Q: The target is a TscA family antitoxin from a Mammaliicoccus type II toxin-antitoxin system: MNGEERVILTEVVEILEAVVEDKRETYTLVTEFNGDKTFLKVDREKQLESSIEWAINHIEGNIDLGIKK

The starting binder is a nanobody, numbered sequentially along its chain: QVQLQESGGGLVQAGGSLRLSCAASGSVSEILRADWDRQAPGKQRELVATIYSSGSINYADSVKGRFTISRDNAKNTVYLQMNSLKPEDTAVYYCNAVIQRAPGFSLDYWGQGTQVTVSS

Predicted complex (target, then binder):
């Protein structure tokens, strides 16, 4: 594993640890349309789903895993 | 890791001023929204002021014209300048922020609170 890949994976771990440890009932999800940001209150299920989706995309976008495309 | 650290609370005479600070440390890309809330003993927590990364600002009616929210992006710090303080402003003041951690991804953070006491 090269140093660039280590930085990416470390960032993913740190963020997911923060998400797991933050056990609230409502969270803020930010969406953007035409440069305008919308701040939405979401439950923990939606927050966890967004976090997992982000982590997958971040890994796949920065690390060649050599798996199917 | 990202942490919010509050400072500037204390005891002040009615008519006086205080400036609260909320510094975000760690891997902070951008503060998308920051709030100051307050909670007096036996009362519900209330929103005092909000600042967005767009520059938009909102105040509670009870503090308009007396309090000013601002930020310093270079320091990742949000301020609440409190002027013409009244005994009814006595409360624990909390900083809350929605912070961008990665492109397209943000998390909520909360400070520990700082006590403001206004004597008559």
């Amino acid at each position: 594993m090269n140093g660039e890949e280590r930085v990416i994976l470390t960032e993913v771990v740190e963020i997911l640890e923060a998400v797991v440890e933050d056990k609230r009932e409502t969270y803020t999800l930010v969406t953007e349309f035409n440069g305008d940001k919308t701040f939405l209150k979401v439950d923990r299920e939606k927050q966890l789903e967004s976090s997992i989706e982000w982590a997958i995309n971040h890994i796949e976008g920065n690390i060649d895993l050599g798996i199917k495309k | 890791q990202v942490q919010l650290q509050e400072s500037g609370g204390g005891l002040v005479q009615a008519g006086g001023s205080l400036r609260l600070s909320c510094a975000a440390s760690g891997s902070v890309s951008e503060i998308l929204r920051a709030d100051w809330d307050r909670q007096a003993p036996g009362k519900q927590r209330e929103l005092v002021a909000t600042i967005y990364s767009s520059g938009s600002i909102n105040y509670a009616d009870s503090v308009k014209g007396r309090f000013t929210i601002s930020r310093d992006n270079a320091k990742n710090t949000v301020y609440l300048q409190m002027n013409s303080l009244k005994p009814e402003d006595t409360a624990v003041y909390y900083c809350n922020a929605v912070i961008q951690r990665a492109p397209g991804f943000s998390l909520d953070y909360w400070g520990q609170g700082t006590q403001v006491t206004v004597s008559s």

How does it sit?

A: Every structure and outcome here is a computer prediction, not a measurement. The binder's CDR3 lies against the target's helices, with Phe105 among target Ile15, Val19, Ser51 and Trp54. Binder Leu32, Arg33, Tyr52 and Val98 gather around Phe39 on the target's strands, while binder Asp108 hydrogen-bonds to target Arg24 and Thr28.

Q: What comes of tyrosine 52 to asparagine in CDR2, with phenylalanine 105 to leucine and serine 106 to lysine in CDR3?

A: A large predicted loss. The mutant has no reliable pose, so its contacts are unknown. It gives up the rings that meet target Phe39 and the helices, which may cost nonpolar packing, but no single change can be blamed.

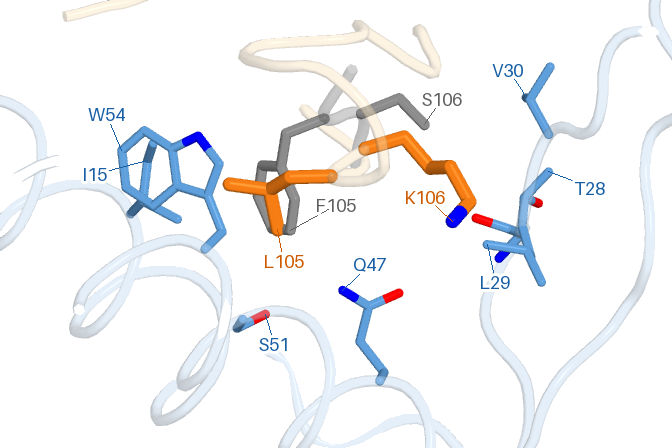
Phenylalanine 105 to leucine and serine 106 to lysine near target Ile15, Val30 and Trp54, with old side chains gray, new ones orange and target residues blue. Only one of the repeated predictions is pictured each time, with dashes for its possible hydrogen bonds; some don't hold up in repeat predictions, and the text doesn't count them.

Q: And arginine 101 to serine, aspartate 108 to asparagine and tyrosine 109 to aspartate, all in CDR3?

A: Predicted affinity decreases sharply, and again the placement is uncertain. In the template, the best design so far, Arg101 rests on target Ile15, while Tyr109 has no lasting contact. Shortening Arg101 or neutralizing Asp108 beside the target's positive Arg24 could each contribute.

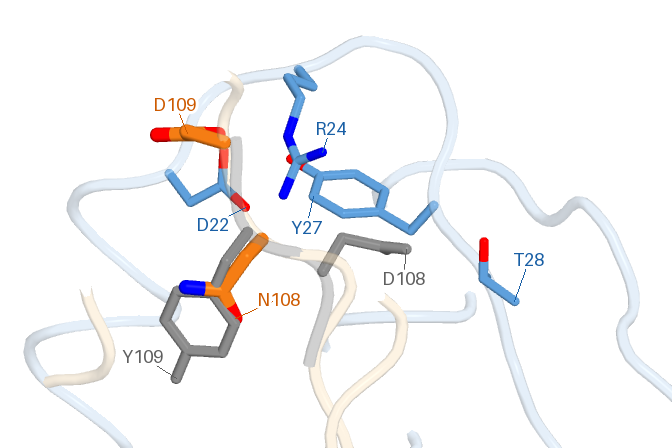
Aspartate 108 to asparagine and tyrosine 109 to aspartate, overlaid on the earlier pose, near target Asp22, Arg24, Tyr27 and Thr28.

Q: What about leucine 32 to isoleucine in CDR1, phenylalanine 105 to tyrosine and aspartate 108 to glutamine?

A: Together they are predicted to be very damaging, leaving no trustworthy pose. Leu32 normally lies against target Val30, Lys37 and Phe39. The changes look mild, but a hydroxyl at 105 may suit its largely nonpolar surroundings poorly, and glutamine is longer than Asp108 and uncharged.

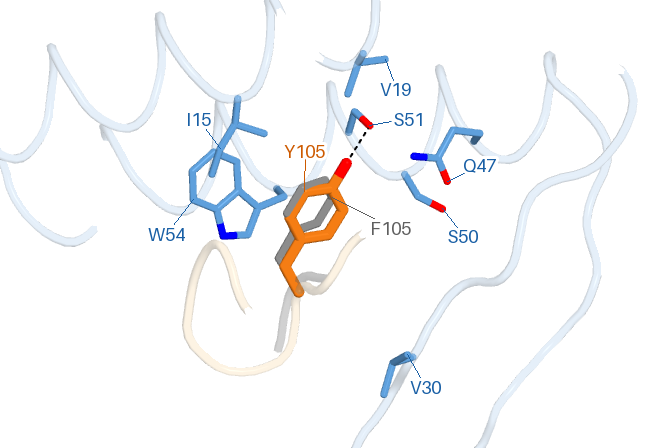
Phenylalanine 105 to tyrosine among target Ile15, Val19, Ser51 and Trp54.

Q: How does serine 106 to tryptophan fare?

A: It gives a predicted gain and becomes the template. Serine only grazes target Thr28 and Val30, whereas tryptophan lies against Val30 and Lys37. Its broad ring probably covers strand surface that serine leaves open, outweighing a lost hydrogen bond from binder Asp108 to Thr28.

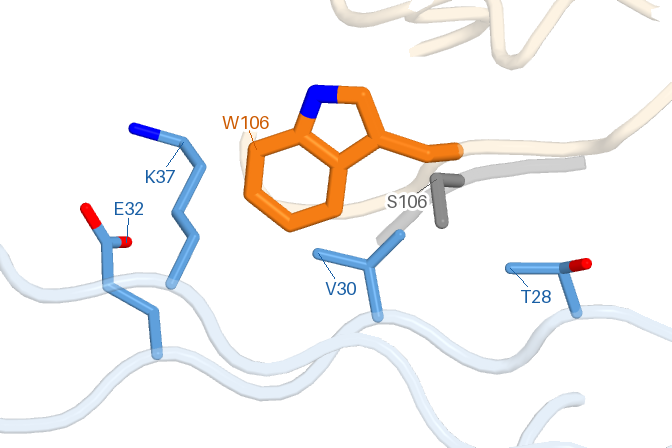
Serine 106 to tryptophan beside target Thr28, Val30, Glu32 and Lys37.

Q: And proline 103 to lysine, in CDR3?

A: Predicted affinity increases, and the lysine is carried forward. Proline touches target His58 and makes a backbone hydrogen bond to Trp54, while lysine merely brushes Trp54. The contacts don't explain the gain, though removing proline's rigid ring may let the loop settle.

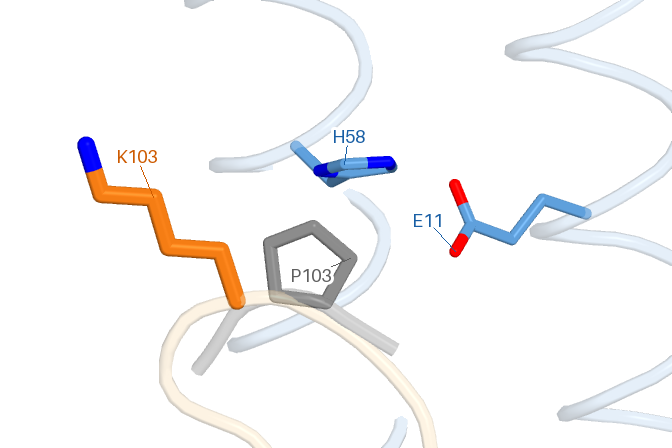
Proline 103 to lysine near target Glu11 and His58.

Q: What does glutamine 100 to lysine do in the same loop?

A: It brings a large predicted loss, although neither residue keeps contact with the target. Binder Trp106 loses its contact with target Glu32, but hydrogen bonds from binder Lys103 and Asp108 appear. The cause is unclear and may involve loop shape.

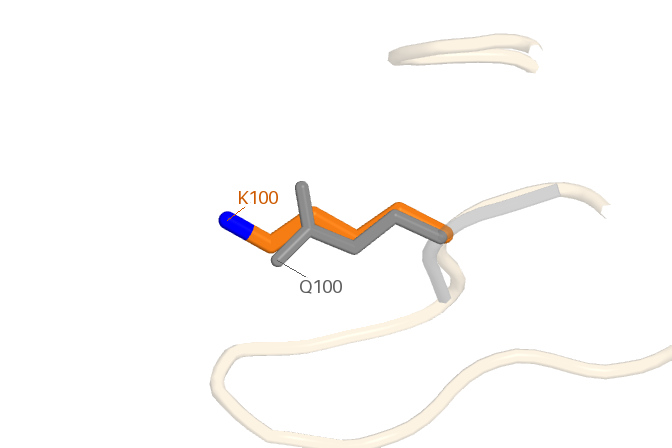
Glutamine 100 to lysine, with no target residue close enough to draw.

Q: And serine 29 to glycine, in CDR1?

A: It is predicted to be tolerated, with essentially no difference, so the template stays. Neither residue engages the target, which probably leaves little to lose.

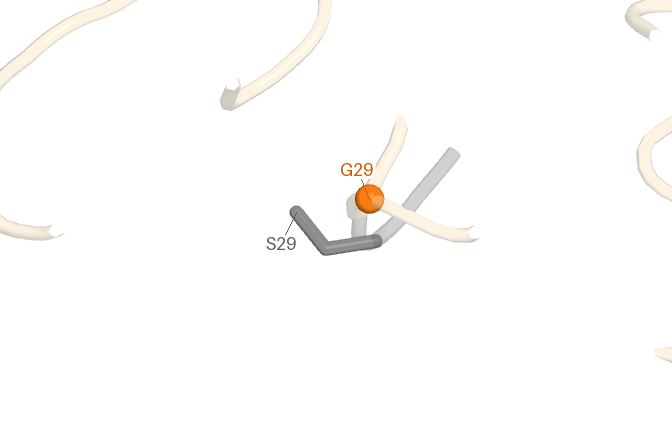
Serine 29 to glycine, with no target residue nearby.

Q: What about lysine 103 to glutamine?

A: Predicted affinity holds steady, and lysine is retained. Both just skim target Trp54, suggesting that the earlier gain owes more to losing proline than to adding a positive charge.

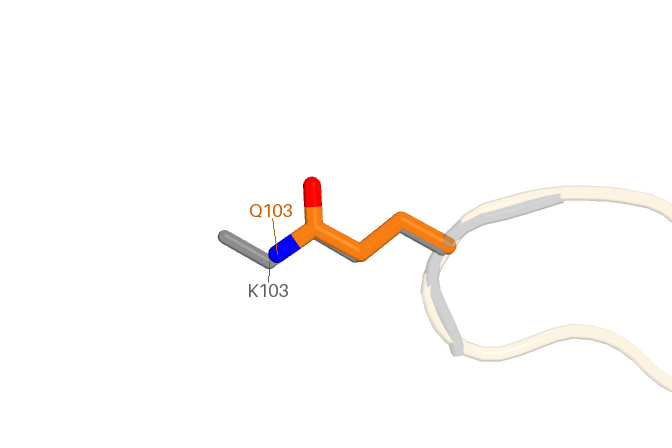
Lysine 103 to glutamine, with no target residue within drawing range.

Q: How does arginine 101 to tyrosine turn out?

A: It is predicted to be damaging. Both side chains rest on target Ile15, while target Val19 gains contact with binder Phe105 and loses it with Leu107. Arginine's flexibility or charge may suit this acidic helix better, but the contacts don't settle it.

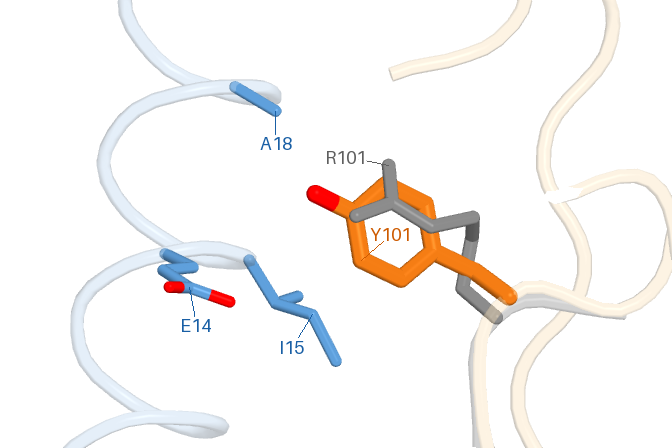
Arginine 101 to tyrosine beside target Glu14, Ile15 and Ala18.

Q: And serine 29 to glycine with leucine 32 to aspartate, plus serine 54 to aspartate in CDR2?

A: The combination is predicted to be advantageous, and all three enter the template. Asp32 lets go of target Val30 but keeps Lys37 and Phe39, and binder positions 29 and 54 remain out of contact. Binder Lys103 gains a backbone hydrogen bond to target Trp54, and Phe105 regains Val19. Negative charge near Lys37 may help, though no salt bridge from Asp32 appears. Glycine alone is neutral, and neither aspartate is isolated.

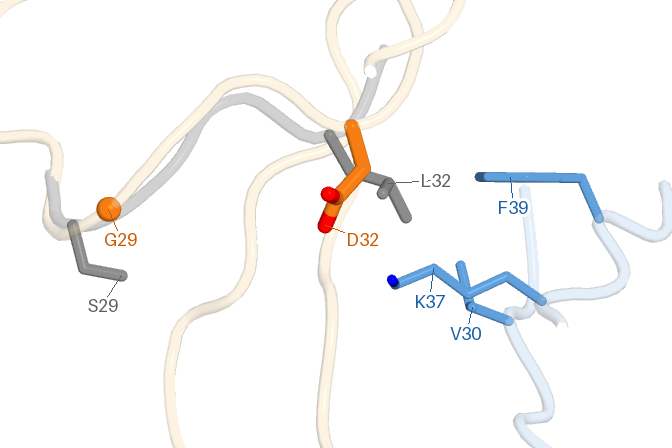
Leucine 32 to aspartate and serine 29 to glycine, with target Val30, Lys37 and Phe39.

Q: What happens with arginine 33 to serine in CDR1, tyrosine 52 to lysine and lysine 103 to methionine?

A: Predicted affinity decreases steeply. Serine still touches target Phe39 but lacks the hydrogen bond that Arg33 makes to Thr28 in this template. Lys52 hardly reaches Phe39, and binder Asp32 loses it. Met103 keeps the backbone bond to Trp54, so the loosened cluster around Phe39 is the likelier cause.

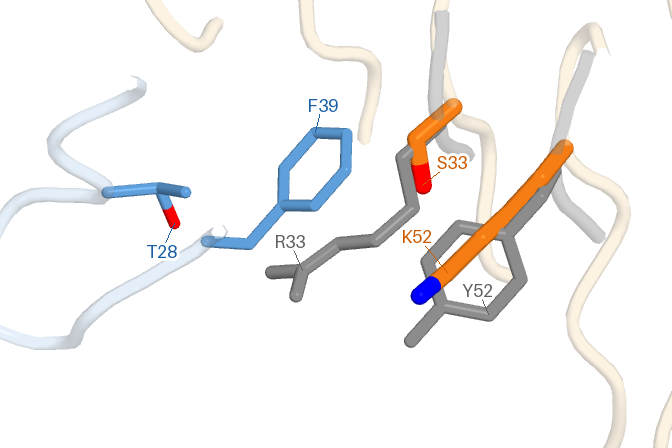
Arginine 33 to serine and tyrosine 52 to lysine near target Thr28 and Phe39.

Q: And aspartate 32 to tyrosine, arginine 33 to tryptophan and, at the base of CDR3, asparagine 96 to threonine?

A: The result is a large predicted loss. Tyr32 keeps target Lys37 and Phe39, but Trp33 forms no bond to Thr28 and scarcely meets Phe39. Position 96 loses a faint touch on Thr28, and binder Asp108 nears the like-charged target Asp22. Bulk apparently fails to replace arginine's reach and polar tip, though any of the changes may contribute.

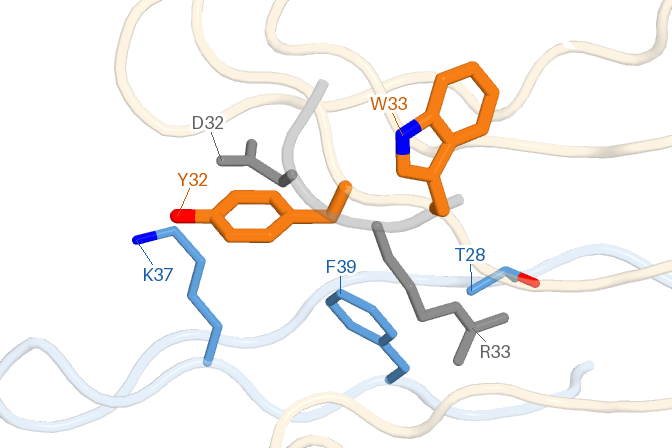
Aspartate 32 to tyrosine and arginine 33 to tryptophan beside target Thr28, Lys37 and Phe39.

Q: What about arginine 33 to leucine, tryptophan 106 to serine and leucine 107 to phenylalanine?

A: This mutant is predicted to be severely damaging. Leu33 keeps target Phe39 but not the Thr28 bond, and Ser106 keeps Val30 but not Glu32 or Lys37. Phe107 retains Val19 and reaches Asp22, and binder Glu30 forms a salt bridge with Lys37, evidently too little to compensate.

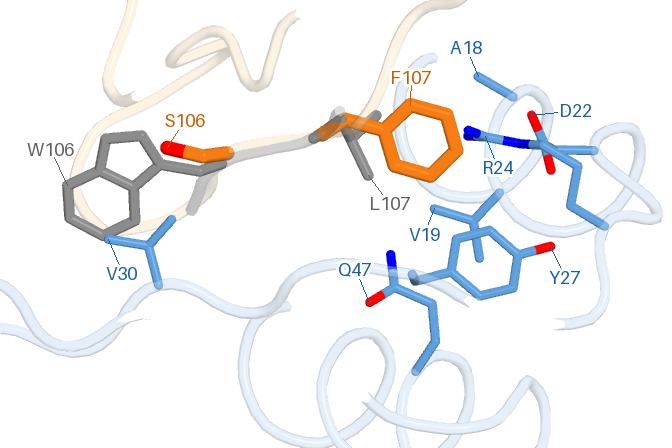
Leucine 107 to phenylalanine and tryptophan 106 to serine near target Val19, Asp22 and Val30.

Q: And arginine 33 to glycine, glycine 104 to proline and aspartate 108 to threonine?

A: Predicted affinity decreases greatly. Gly33 loses the bond to target Thr28 and most contact with Phe39. Thr108 keeps the backbone bond to target Arg24, but loses the salt bridge Asp108 now makes there, along with its hold on Tyr27 and Thr28. Pro104, like glycine, only grazes Trp54, though it could strain the loop. A new salt bridge from binder Asp35 to target Lys41 does not rescue the mutant.

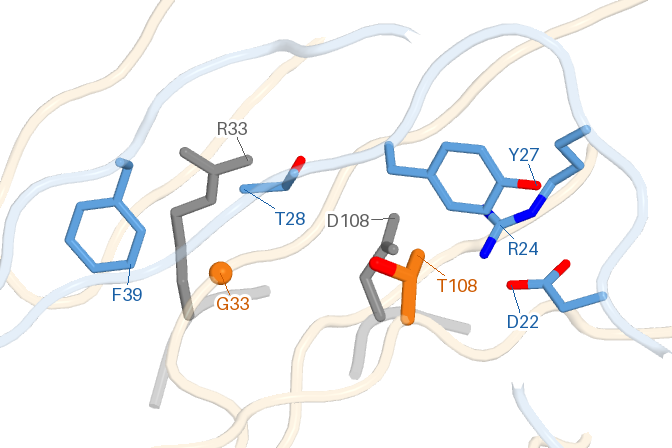
Aspartate 108 to threonine and arginine 33 to glycine near target Arg24, Tyr27, Thr28 and Phe39.

Q: How does tryptophan 106 to leucine compare?

A: It carries a large predicted loss on its own. Leucine touches target Val30 but misses Glu32 and Lys37, while binder Asp32 loses Phe39 and Arg33 loses its Thr28 bond. Being nonpolar seems insufficient here without tryptophan's breadth.

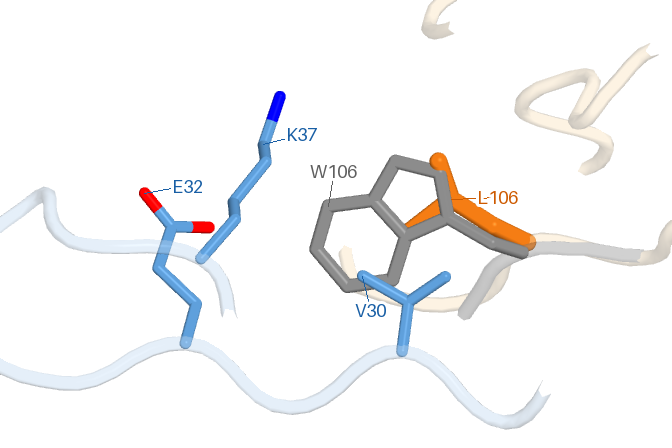
Tryptophan 106 to leucine beside target Val30, Glu32 and Lys37.

Q: And aspartate 32 to glycine, asparagine 96 to aspartate and phenylalanine 105 to tryptophan?

A: Predicted affinity decreases. Trp105 keeps phenylalanine's partners and adds target Leu29, Gln47 and Ser50. However, Gly32 loses target Lys37 and barely meets Phe39, Asp96 leaves Thr28, and binder Val98, Ala102 and Trp106 shed contacts. Binder Glu30 and Ser53 pick up Lys37, apparently without offsetting the losses. Tryptophan's own effect remains unknown.

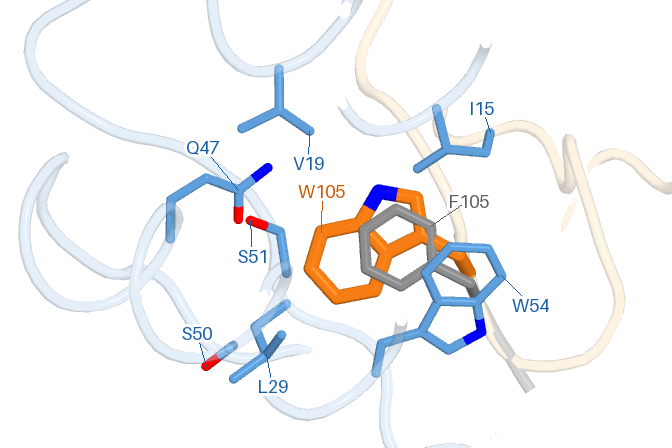
Phenylalanine 105 to tryptophan among target Ile15, Val19, Leu29, Gln47 and Trp54.

Q: Which design comes out best overall?

A: The template carrying Gly29, Asp32, Asp54, Lys103 and Trp106, with a confidently modelled interface and a large predicted gain over the start: QVQLQESGGGLVQAGGSLRLSCAASGSVGEIDRADWDRQAPGKQRELVATIYSDGSINYADSVKGRFTISRDNAKNTVYLQMNSLKPEDTAVYYCNAVIQRAKGFWLDYWGQGTQVTVSS

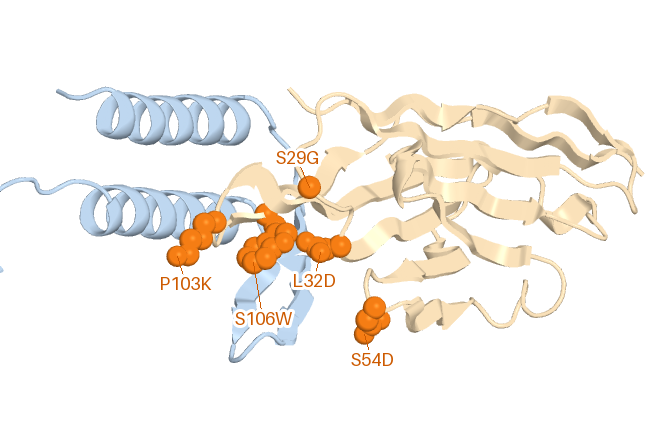
The whole final complex, target pale blue and binder pale orange, with side chains that differ from the start as orange spheres.

Q: So what does this target want from a binder?

A: The predictions favor a broad aromatic at 106, spanning target Val30, Glu32 and Lys37, and arginine over tyrosine at 101 against Ile15. They also favor keeping Phe105 against the helices, Asp108 paired with target Arg24, and Arg33 reaching Thr28 while joining Tyr52 around Phe39, although these are only varied in combinations. Likewise, the aspartates at 32 and 54 are supported only as part of a group. Position 103 does better with flexible, polar lysine or glutamine than with proline.

The predictions argue against shrinking 106, placing lysine at 100, and thinning the cluster around target Phe39. An added contact or salt bridge is no assurance of a predicted gain when established ones are lost.